# Antibody replacements against ribosomal protein bL27

The target is bL27, a protein of the large subunit of the bacterial ribosome. The site considered here combines short strands with loops and has both nonpolar and charged side chains.

Target sequence: MAHKKAGGSGHNGRDSNPKYRGVKVADGQEVLPGGVIIRQCGTHFHPGEGTDIGRDYTIFAITQGVVKFQRVGKTGKRVVVLPKAN

Starting antibody Fv, heavy and light variable domains: VH: QVQLVESGGGVVRPGRSLRLSCAASGFTLSGGLMNWVRQAPGKGLEWVAYIILIRSETYYRDSVKGRFTISRDDSKNTLYLQMNSLRTEDTAVYYCARSLPIYYGGGSGFIAMDVWGLGTTVTVSS VL: DIVMTQSPLSLSVTPGEPASISCRSSQSLLFFYGLQLLDWYLQKPGHSPQLLIYLASNRASGVPDRFSGSGSGTEYTLKISRVEAEDVGVYYCMQARQPPYTFGQGTKLEIK

Here is the predicted structure of the unmutated complex.
């Protein structure tokens, strides 16, 4: 969590990694529908199947399942939520 | 004043189709998770399916998969359950229900059904 | 599918006395962050179901504090500290650990 809510321009210099707010759910972990997976400042990770992206670039699950991080091309990354097998 | 009202139930012969409606008022069907639950006469509750509204992702119990389809019309704030190839075992009162938003640790989700409709009766008989 | 088993299936209680309903799951309902994905519903005669307890122990809005839920893993209990006439109906537990979501068979509560 940021010390104050993000969006305050006066506090950006105190973040050690201002490009990312944080990955909240690891690869292979389960999520509930609506679960936040990634907070980010831009589209470093793209939404894929089972996920959606909000106006603040937060990616969250829109299905129940298992998080999988995938590479797309050379530099692209996306996150999906896959149904749990059996 | 959050309310869900189902309609479209009736009596049909096996193999026929019905489309149920679930009209929402007091909130917008723009996000969240909606469920269909049914109850056969004199029996317990049986969860049928859900839809996660942001991307219209659905999950159906095996006994209805391929026969039932959830859809929505955002301009009418209404959810639909298209029921094809109906069988006598589909006879039930059908409810739509809204899942409760919850928050935990680093995430959020939708669980439990905090708002239920009044139900609409589907009878499938020869 | 996760099987949910309730006991007892029927319960007859004198007003003012406590009642207890148990619910057992065939698999653990534990989720990350310590959540127990078990909900309780009441269906009063002639009415739609209503949520009583979510996440094993949280009372839904408007539910009296005489209702409480507890349990973990595979065993869960709904307690009513002092049964009132309005509590008549069928109680269902439901697991939300994984789809298809499944209910217990129901426990019919009646007043003597």
């Amino acid at each position: 969590m940021a010390h104050k809510k993000a969006g305050g321009s006066g506090h950006n210099g105190r973040d050690s990694n201002p490009k990312y707010r944080g990955v909240k759910v690891a690869d292979g972990q389960e999520v509930l529908p609506g679960g936040v997976i990634i907070r980010q400042c831009g589209t470093h990770f793209h939404p894929g199947e089972g996920t959606d992206i909000g106006r603040d670039y937060t990616i969250f699950a829109i299905t129940q399942g298992v998080v999988k991080f995938q590479r797309v091309g050379k530099t692209g990354k996306r996150v999906v939520v896959l149904p749990k097998a059996n | 004043q959050v309310q869900l009202v189902e309609s479209g139930g009736g009596v049909v012969r096996p193999g026929r189709s019905l489309r149920l409606s679930c009209a929402a008022s007091g909130f917008t069907l723009s996000g969240g998770l909606m469920n269909w639950v049914r109850q056969a006469p004199g029996k317990g509750l049986e969860w049928v399916a859900y839809i996660i509204l942001i991307r219209s992702e659905t999950y159906y119990r095996d006994s209805v998969k391929g026969r039932f389809t959830i859809s929505r019309d955002d301009s009418k704030n209404t959810l639909y359950l298209q029921m094809n190839s109906l069988r006598t075992e589909d006879t039930a009162v059908y409810y739509c229900a809204r899942s409760l938003p919850i928050y935990y640790g680093g995430g959020s989700g939708f669980i439990a059904m905090d708002v239920w409709g009044l139900g609409t009766t589907v009878t499938v008989s020869s | 599918d996760i099987v949910m088993t309730q006991s007892p299936l029927s319960l007859s209680v004198t007003p003012g006395e406590p009642a207890s309903i148990s619910c057992r799951s065939s698999q653990s309902l534990l989720f990350f962050y310590g959540l127990q994905l078990l909900d309780w519903y009441l269906q009063k005669p002639g009415h739609s179901p209503q949520l009583l307890i979510y996440l094993a122990s949280n009372r839904a809005s408007g539910v009296p504090d005489r209702f409480s839920g507890s349990g973990s893993g595979t065993e869960y209990t709904l307690k009513i500290s002092r049964v009132e006439a309005e509590d008549v109906g069928v109680y269902y537990c439901m697991q939300a650990r994984q789809p298809p979501y499944t209910f217990g068979q129901g426990t019919k509560l009646e007043i003597k």

Numbering is sequential along each chain. All structures and binding effects here are model predictions, so experiments might show something different. Each mutant is made from the running best, initially the starting design, and compared with it.

## 1. Light P99Y

True or false: light P99Y strengthens predicted binding to the target.

False; predicted binding is essentially unchanged. A large aromatic side chain replaces proline in CDR-L3, but neither design can be placed reliably on the target, so contacts offer no explanation.

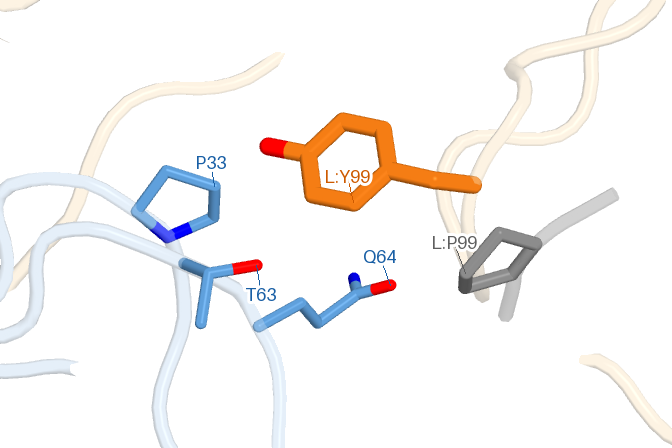
Light P99Y, with the old side chain in gray, the new one in orange, and target P33, T63 and Q64 in blue. Each close-up shows one of several predicted models, with close polar atoms joined by dashes; the description keeps to bonds found in a majority of the models.

## 2. Heavy S108P

Is the heavy S108P mutant predicted to bind more tightly than the running best?

No; modelled binding is weaker. Proline removes a hydroxyl and restricts the CDR-H3 backbone, though without a dependable pose the cause of the loss is unclear.

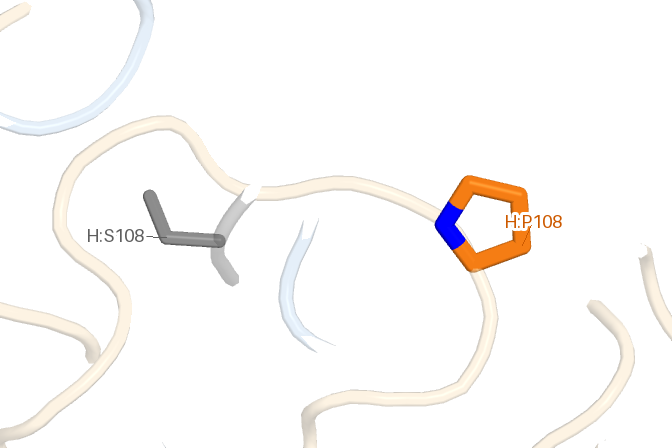
Heavy S108P, with the old binder laid onto the new pose and no target residue near enough to draw.

## 3. Heavy R55Y and G109W

I'm deciding whether to order the mutant with heavy R55Y and G109W. Is it expected to bind better or worse?

Worse; predicted binding drops. CDR-H2 loses a positive charge, and CDR-H3 gains a bulky ring in place of glycine. The pose remains uncertain, and neither replacement can be blamed alone.

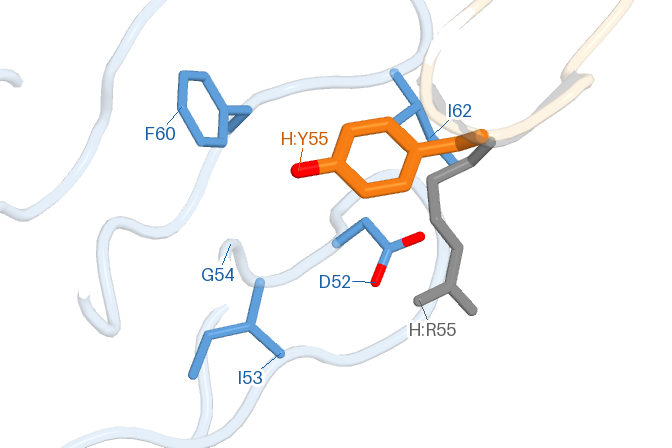
Heavy R55Y near target D52, I53, G54, F60 and I62, with the old binder laid onto the new pose.

## 4. Heavy E57P

Does heavy E57P strengthen the antibody's modelled hold on the target?

Yes, predicted binding is far stronger. The antibody now takes a well-defined pose, with heavy P57 in CDR-H2 resting against target I62. Proline's nonpolar ring plausibly suits that surface, and removing glutamate may relieve repulsion from nearby target D52. This mutant becomes the running best.

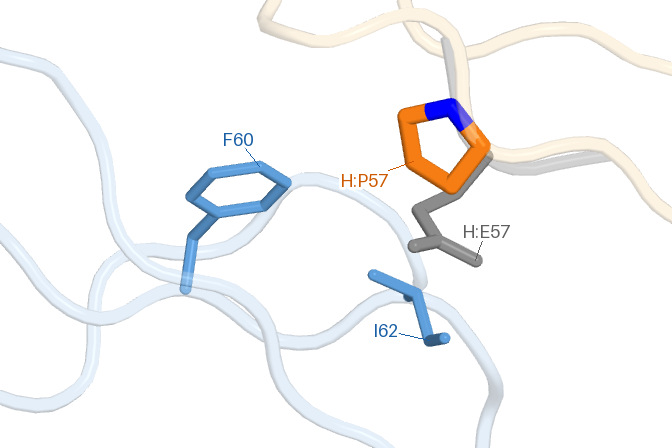
Heavy E57P beside target F60 and I62, with the old binder laid onto the new pose.

## 5. Heavy G107L and light F32S

Could heavy G107L with light F32S boost affinity?

Yes, the pair is predicted to boost binding. In CDR-H3, heavy G107 only grazes target K24 and V25, whereas leucine makes nonpolar contact with target L32. In CDR-L1, light F32 lies against target Q29, whereas serine hydrogen-bonds to target E30 through backbone and side chain. Either change could account for the gain, and both are carried forward.

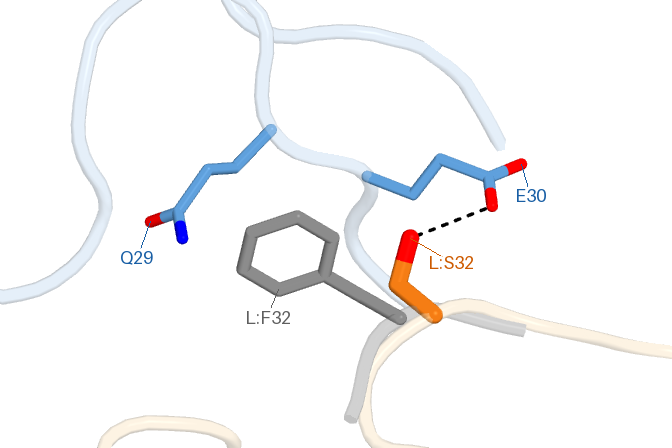
Light F32S beside target Q29 and E30.

## 6. Light L37A

I only have budget for mutants predicted to improve binding. Does light L37A qualify?

It doesn't; computed binding falls sharply. This CDR-L1 leucine only brushes target L32 and Q64, and alanine makes no lasting contact. Light F31 also loses its packing against target E30 and V31, although contacts form elsewhere. The leucine may therefore matter as a support for its own loop.

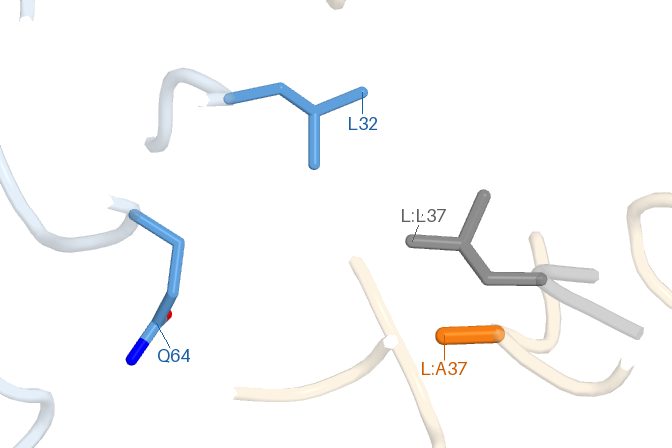
Light L37A near target L32 and Q64.

## 7. Heavy G109H

True or false: heavy G109H improves predicted binding.

False; modelled binding gets much weaker. The CDR-H3 glycine skims target L32 through G35. Histidine presses against target L32, but the pose shifts: heavy I102 and L107 lose their packing on that residue, and heavy S108 loses its hydrogen bond to the target V36 backbone. There is probably too little room here for a large side chain.

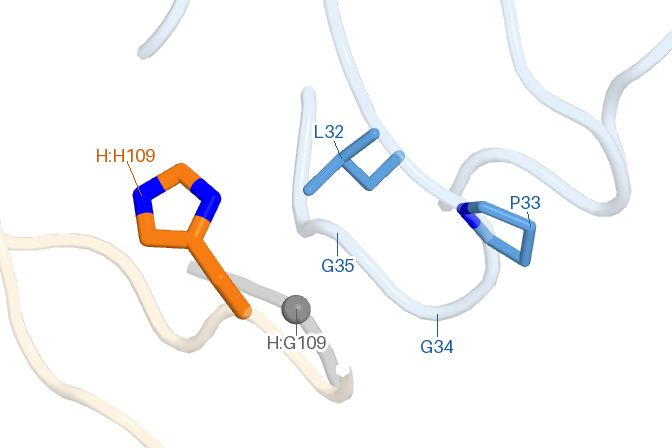
Heavy G109H beside target L32, P33, G34 and G35.

## 8. Heavy Y50M

Is the heavy Y50M mutant expected to bind more tightly than the running best?

No; predicted binding is far weaker. The CDR-H2 tyrosine lies against target P33 and hydrogen-bonds to the target I62 backbone. Methionine keeps the packing but has no hydroxyl for the bond. Heavy Y59 picks up a bond to the same backbone, apparently an inadequate substitute.

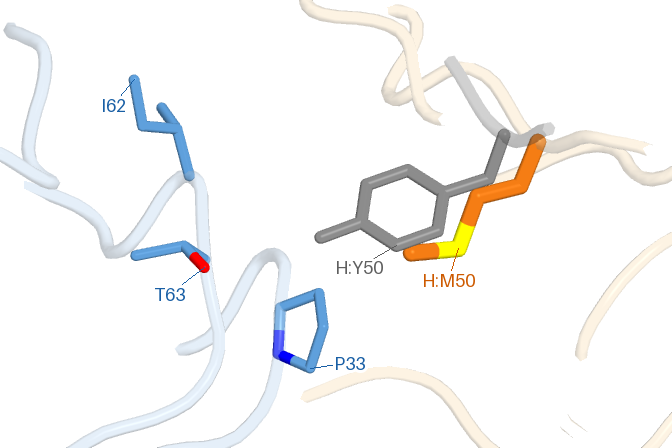
Heavy Y50M beside target P33, I62 and T63.

## 9. Heavy S108W

Before I order heavy S108W, is it predicted to bind better or worse than the running best?

Worse; computed binding drops. The CDR-H3 serine hydrogen-bonds to the target V36 backbone, while tryptophan merely grazes target G34 and G35. Nearby contacts rearrange, with heavy L107 moving from target L32 to V25. A small hydrogen-bonding residue seems to fit best, consistent with the earlier proline result.

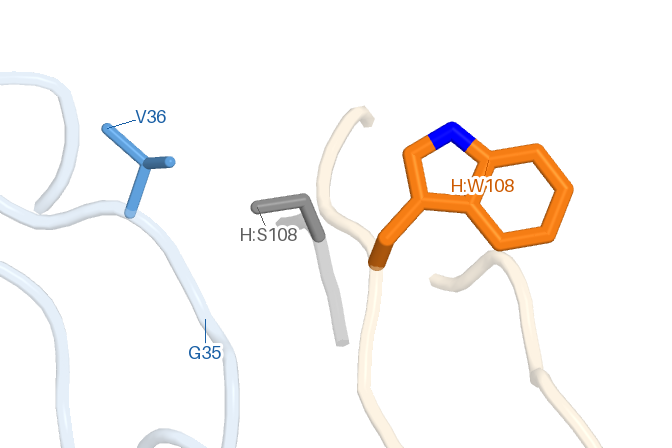
Heavy S108W near target G35 and V36.

## 10. Heavy L33M and P57V

Do heavy L33M and P57V together strengthen the modelled grip on the target?

No, predicted binding gets weaker. In CDR-H1, heavy L33 sits against target P33, which methionine hardly reaches. Valine preserves the contact of heavy P57 with target I62. Looser packing around target P33 is a plausible cause, but the replacements are not tested separately.

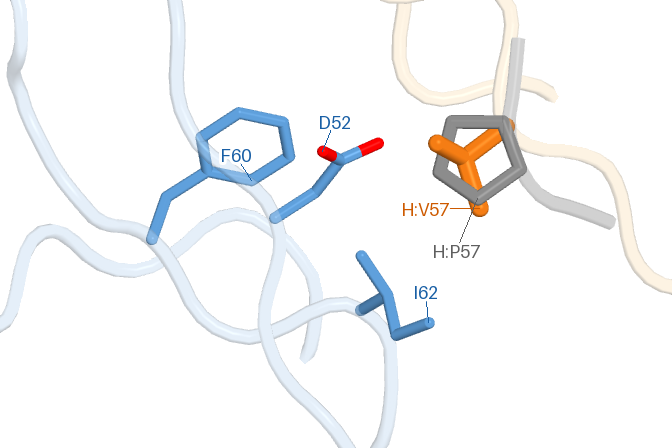
Heavy P57V near target D52, F60 and I62.

## 11. Heavy L107Y and light S32L

Could heavy L107Y with light S32L raise affinity?

No, the pair is expected to reduce binding. Heavy Y107 trades packing on target L32 for a hydrogen bond to its backbone and contact with target V25, V31 and G35. Light L32 rests on target Q29 and gives up serine's bonds to target E30. Heavy F110 also loses its backbone bond to target P33. These losses may outweigh the gains, though each replacement's share is unknown.

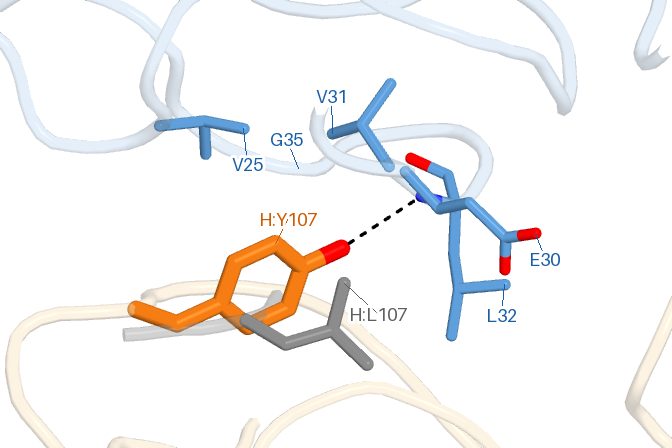
Heavy L107Y among target V25, E30, V31, L32 and G35.

## 12. Heavy G106Q

My budget covers only predicted improvements. Does heavy G106Q qualify?

It doesn't; computed binding is flat. The CDR-H3 glycine makes only glancing contact with target K24 and V25. Glutamine settles against target K24, but heavy L107 loses its packing on target L32, so the effects may cancel. Glycine stays.

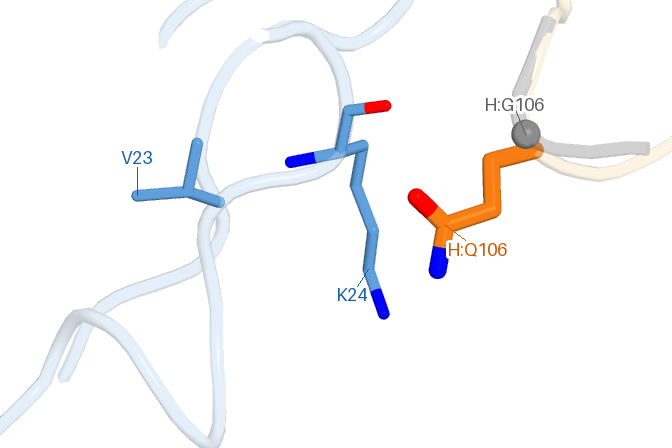
Heavy G106Q near target V23 and K24.

## 13. Light Y33G

True or false: light Y33G strengthens modelled binding.

False; predicted binding weakens. The CDR-L1 tyrosine lightly touches target Q29 and E30, while glycine has no persistent contact. Heavy L107 also comes off target L32. Removing the ring may leave the loop more flexible and its neighbors less supported.

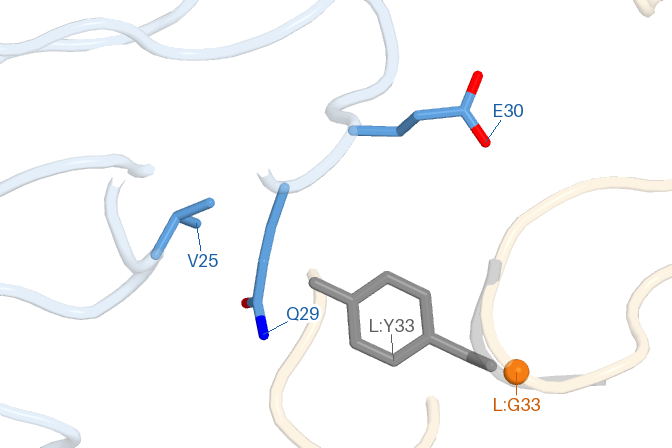
Light Y33G near target V25, Q29 and E30.

## 14. Light P99Y

Made on the current running best, is light P99Y predicted to bind more tightly?

Yes, modelled binding is tighter. The CDR-L3 proline scarcely reaches target Q64, whereas tyrosine lies against target T63 and Q64 and hydrogen-bonds to the latter's backbone. Light Y33 gains a bond to the target E30 backbone, and light R97 bonds to target Q64.

The same replacement makes little difference in the starting design, which suggests that it needs an already settled interface. It is carried forward.

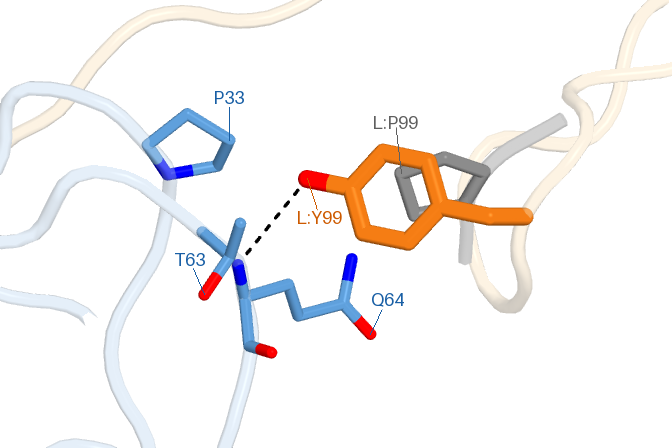
Light P99Y beside target P33, T63 and Q64.

## 15. Heavy P57R

I'm considering ordering heavy P57R. Should I expect better or worse binding?

Neither; predicted binding is about the same. Proline rests on target F60 and I62. Arginine keeps the latter contact and forms a salt bridge with target D52, but heavy R55 loses its packing and hydrogen bond with target I53. The exchange within CDR-H2 appears even, and proline stays.

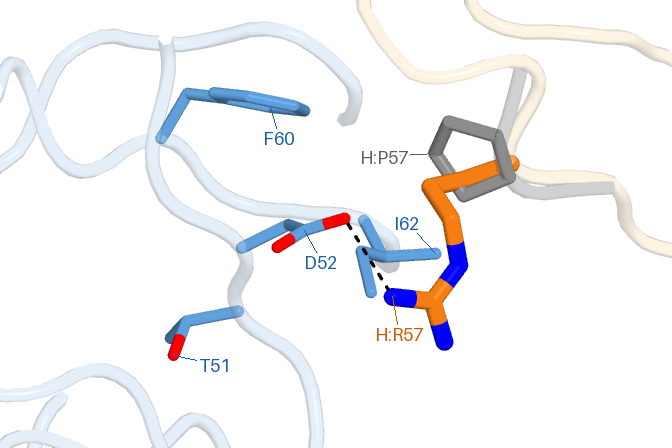
Heavy P57R near target T51, D52, F60 and I62.

## 16. Heavy F110Y

Does heavy F110Y strengthen the predicted hold on the target?

No, computed binding stays roughly where it is. Both residues sit against target G34 and make a backbone-to-backbone hydrogen bond with target P33. The added hydroxyl finds no evident partner from this CDR-H3 position, and phenylalanine stays.

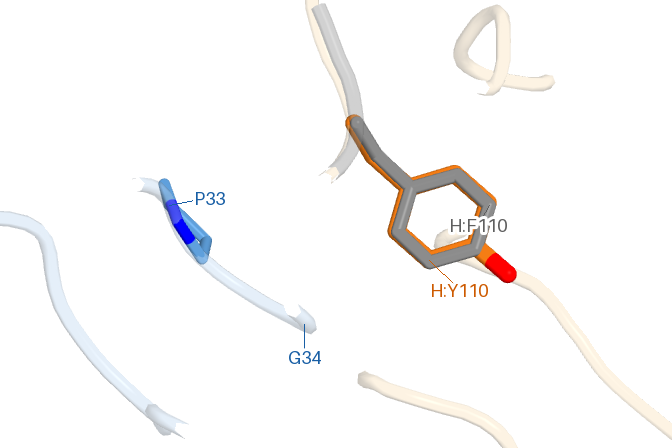
Heavy F110Y beside target P33 and G34.

## 17. Heavy P57E and light Y33P

Could heavy P57E with light Y33P boost affinity?

No, the pair is predicted to reduce binding greatly. Glutamate still contacts target F60 and I62, but brings a negative charge close to target D52. In CDR-L1, proline loses tyrosine's bond to the target E30 backbone, and the backbone of light S32 also lets go of that residue. Both replacements may contribute, and charge repulsion would fit the earlier gain from heavy E57P alone.

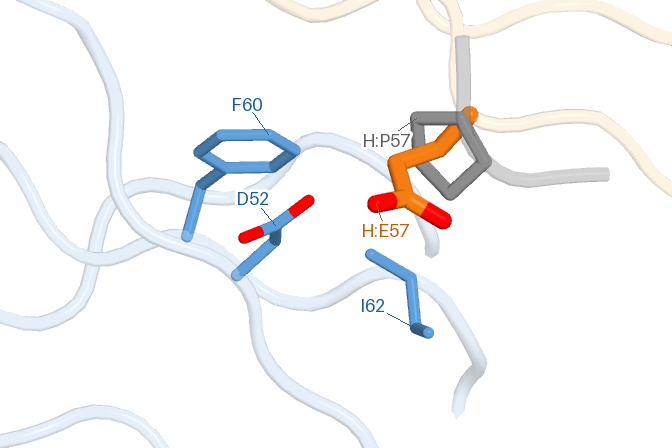
Heavy P57E beside target D52, F60 and I62.

## 18. Heavy Y59T and I111W

I can only pay for mutants expected to bind better. Does heavy Y59T with heavy I111W qualify?

It doesn't; predicted binding goes down steeply. In CDR-H2, tyrosine lies against target T63, while the shorter threonine only skims target I62 and T63. In CDR-H3, tryptophan presses on target L32, which isoleucine just brushes. Light Y33, R97 and Y99 lose hydrogen bonds to target E30 or Q64, suggesting that one or both replacements disturb how the light chain sits.

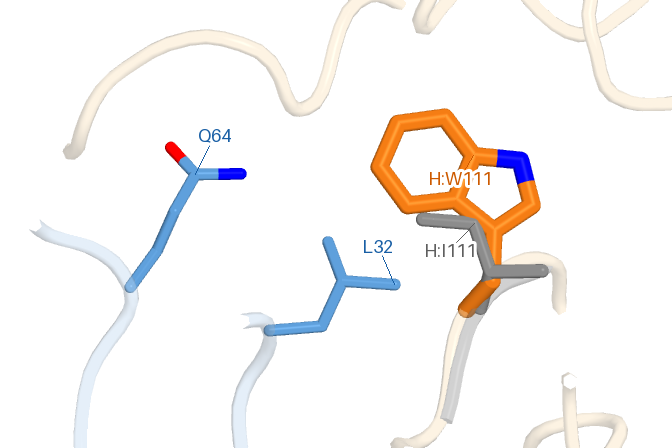
Heavy I111W near target L32 and Q64.

## The overall best

Mutant 14 ranks highest, with far better predicted binding than the start. It carries heavy E57P and G107L together with light F32S and P99Y.

Its sequence: VH: QVQLVESGGGVVRPGRSLRLSCAASGFTLSGGLMNWVRQAPGKGLEWVAYIILIRSPTYYRDSVKGRFTISRDDSKNTLYLQMNSLRTEDTAVYYCARSLPIYYGGLSGFIAMDVWGLGTTVTVSS VL: DIVMTQSPLSLSVTPGEPASISCRSSQSLLFSYGLQLLDWYLQKPGHSPQLLIYLASNRASGVPDRFSGSGSGTEYTLKISRVEAEDVGVYYCMQARQYPYTFGQGTKLEIK

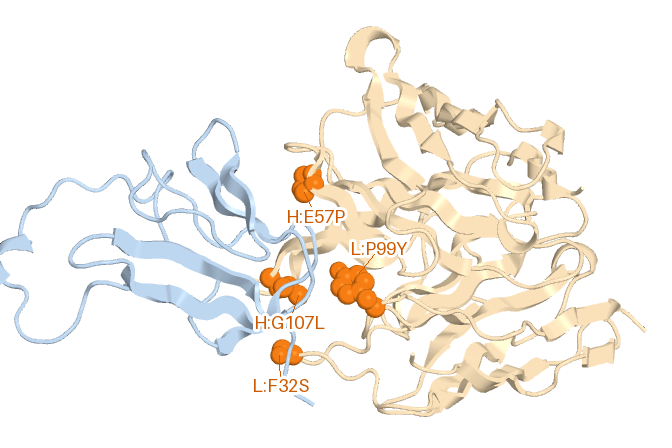
The whole final complex, with the target in pale blue, the binder in pale orange, and side chains that differ from the start as orange spheres.

## What does this target want from a binder?

The predictions favor nonpolar cover for target L32, P33, F60 and I62. Heavy I102 and L107 meet target L32, while heavy L33, Y50, I52, I54 and P57 share the rest. Heavy position 57 accepts proline or arginine, and heavy R55 supplies a positive partner for target D52.

They also favor hydrogen bonds to the target's backbone: from tyrosine at heavy 50 to target I62, from serine at heavy 108 to target V36, and from the main chain of heavy 110, either phenylalanine or tyrosine, to target P33. On the light chain, the preferred arrangement has a small polar residue at 32 and tyrosine at 33 facing target E30, with tyrosine at 99 against target T63 and Q64. Light F31 adds packing, and light R97 forms a salt bridge with target E30.

The predictions argue against a negative charge at heavy 57, bulk at heavy 108 or 109, and methionine at heavy 50. They also discourage trimming light Y33 or L37, since a side chain with little direct contact may still hold its neighbors in place.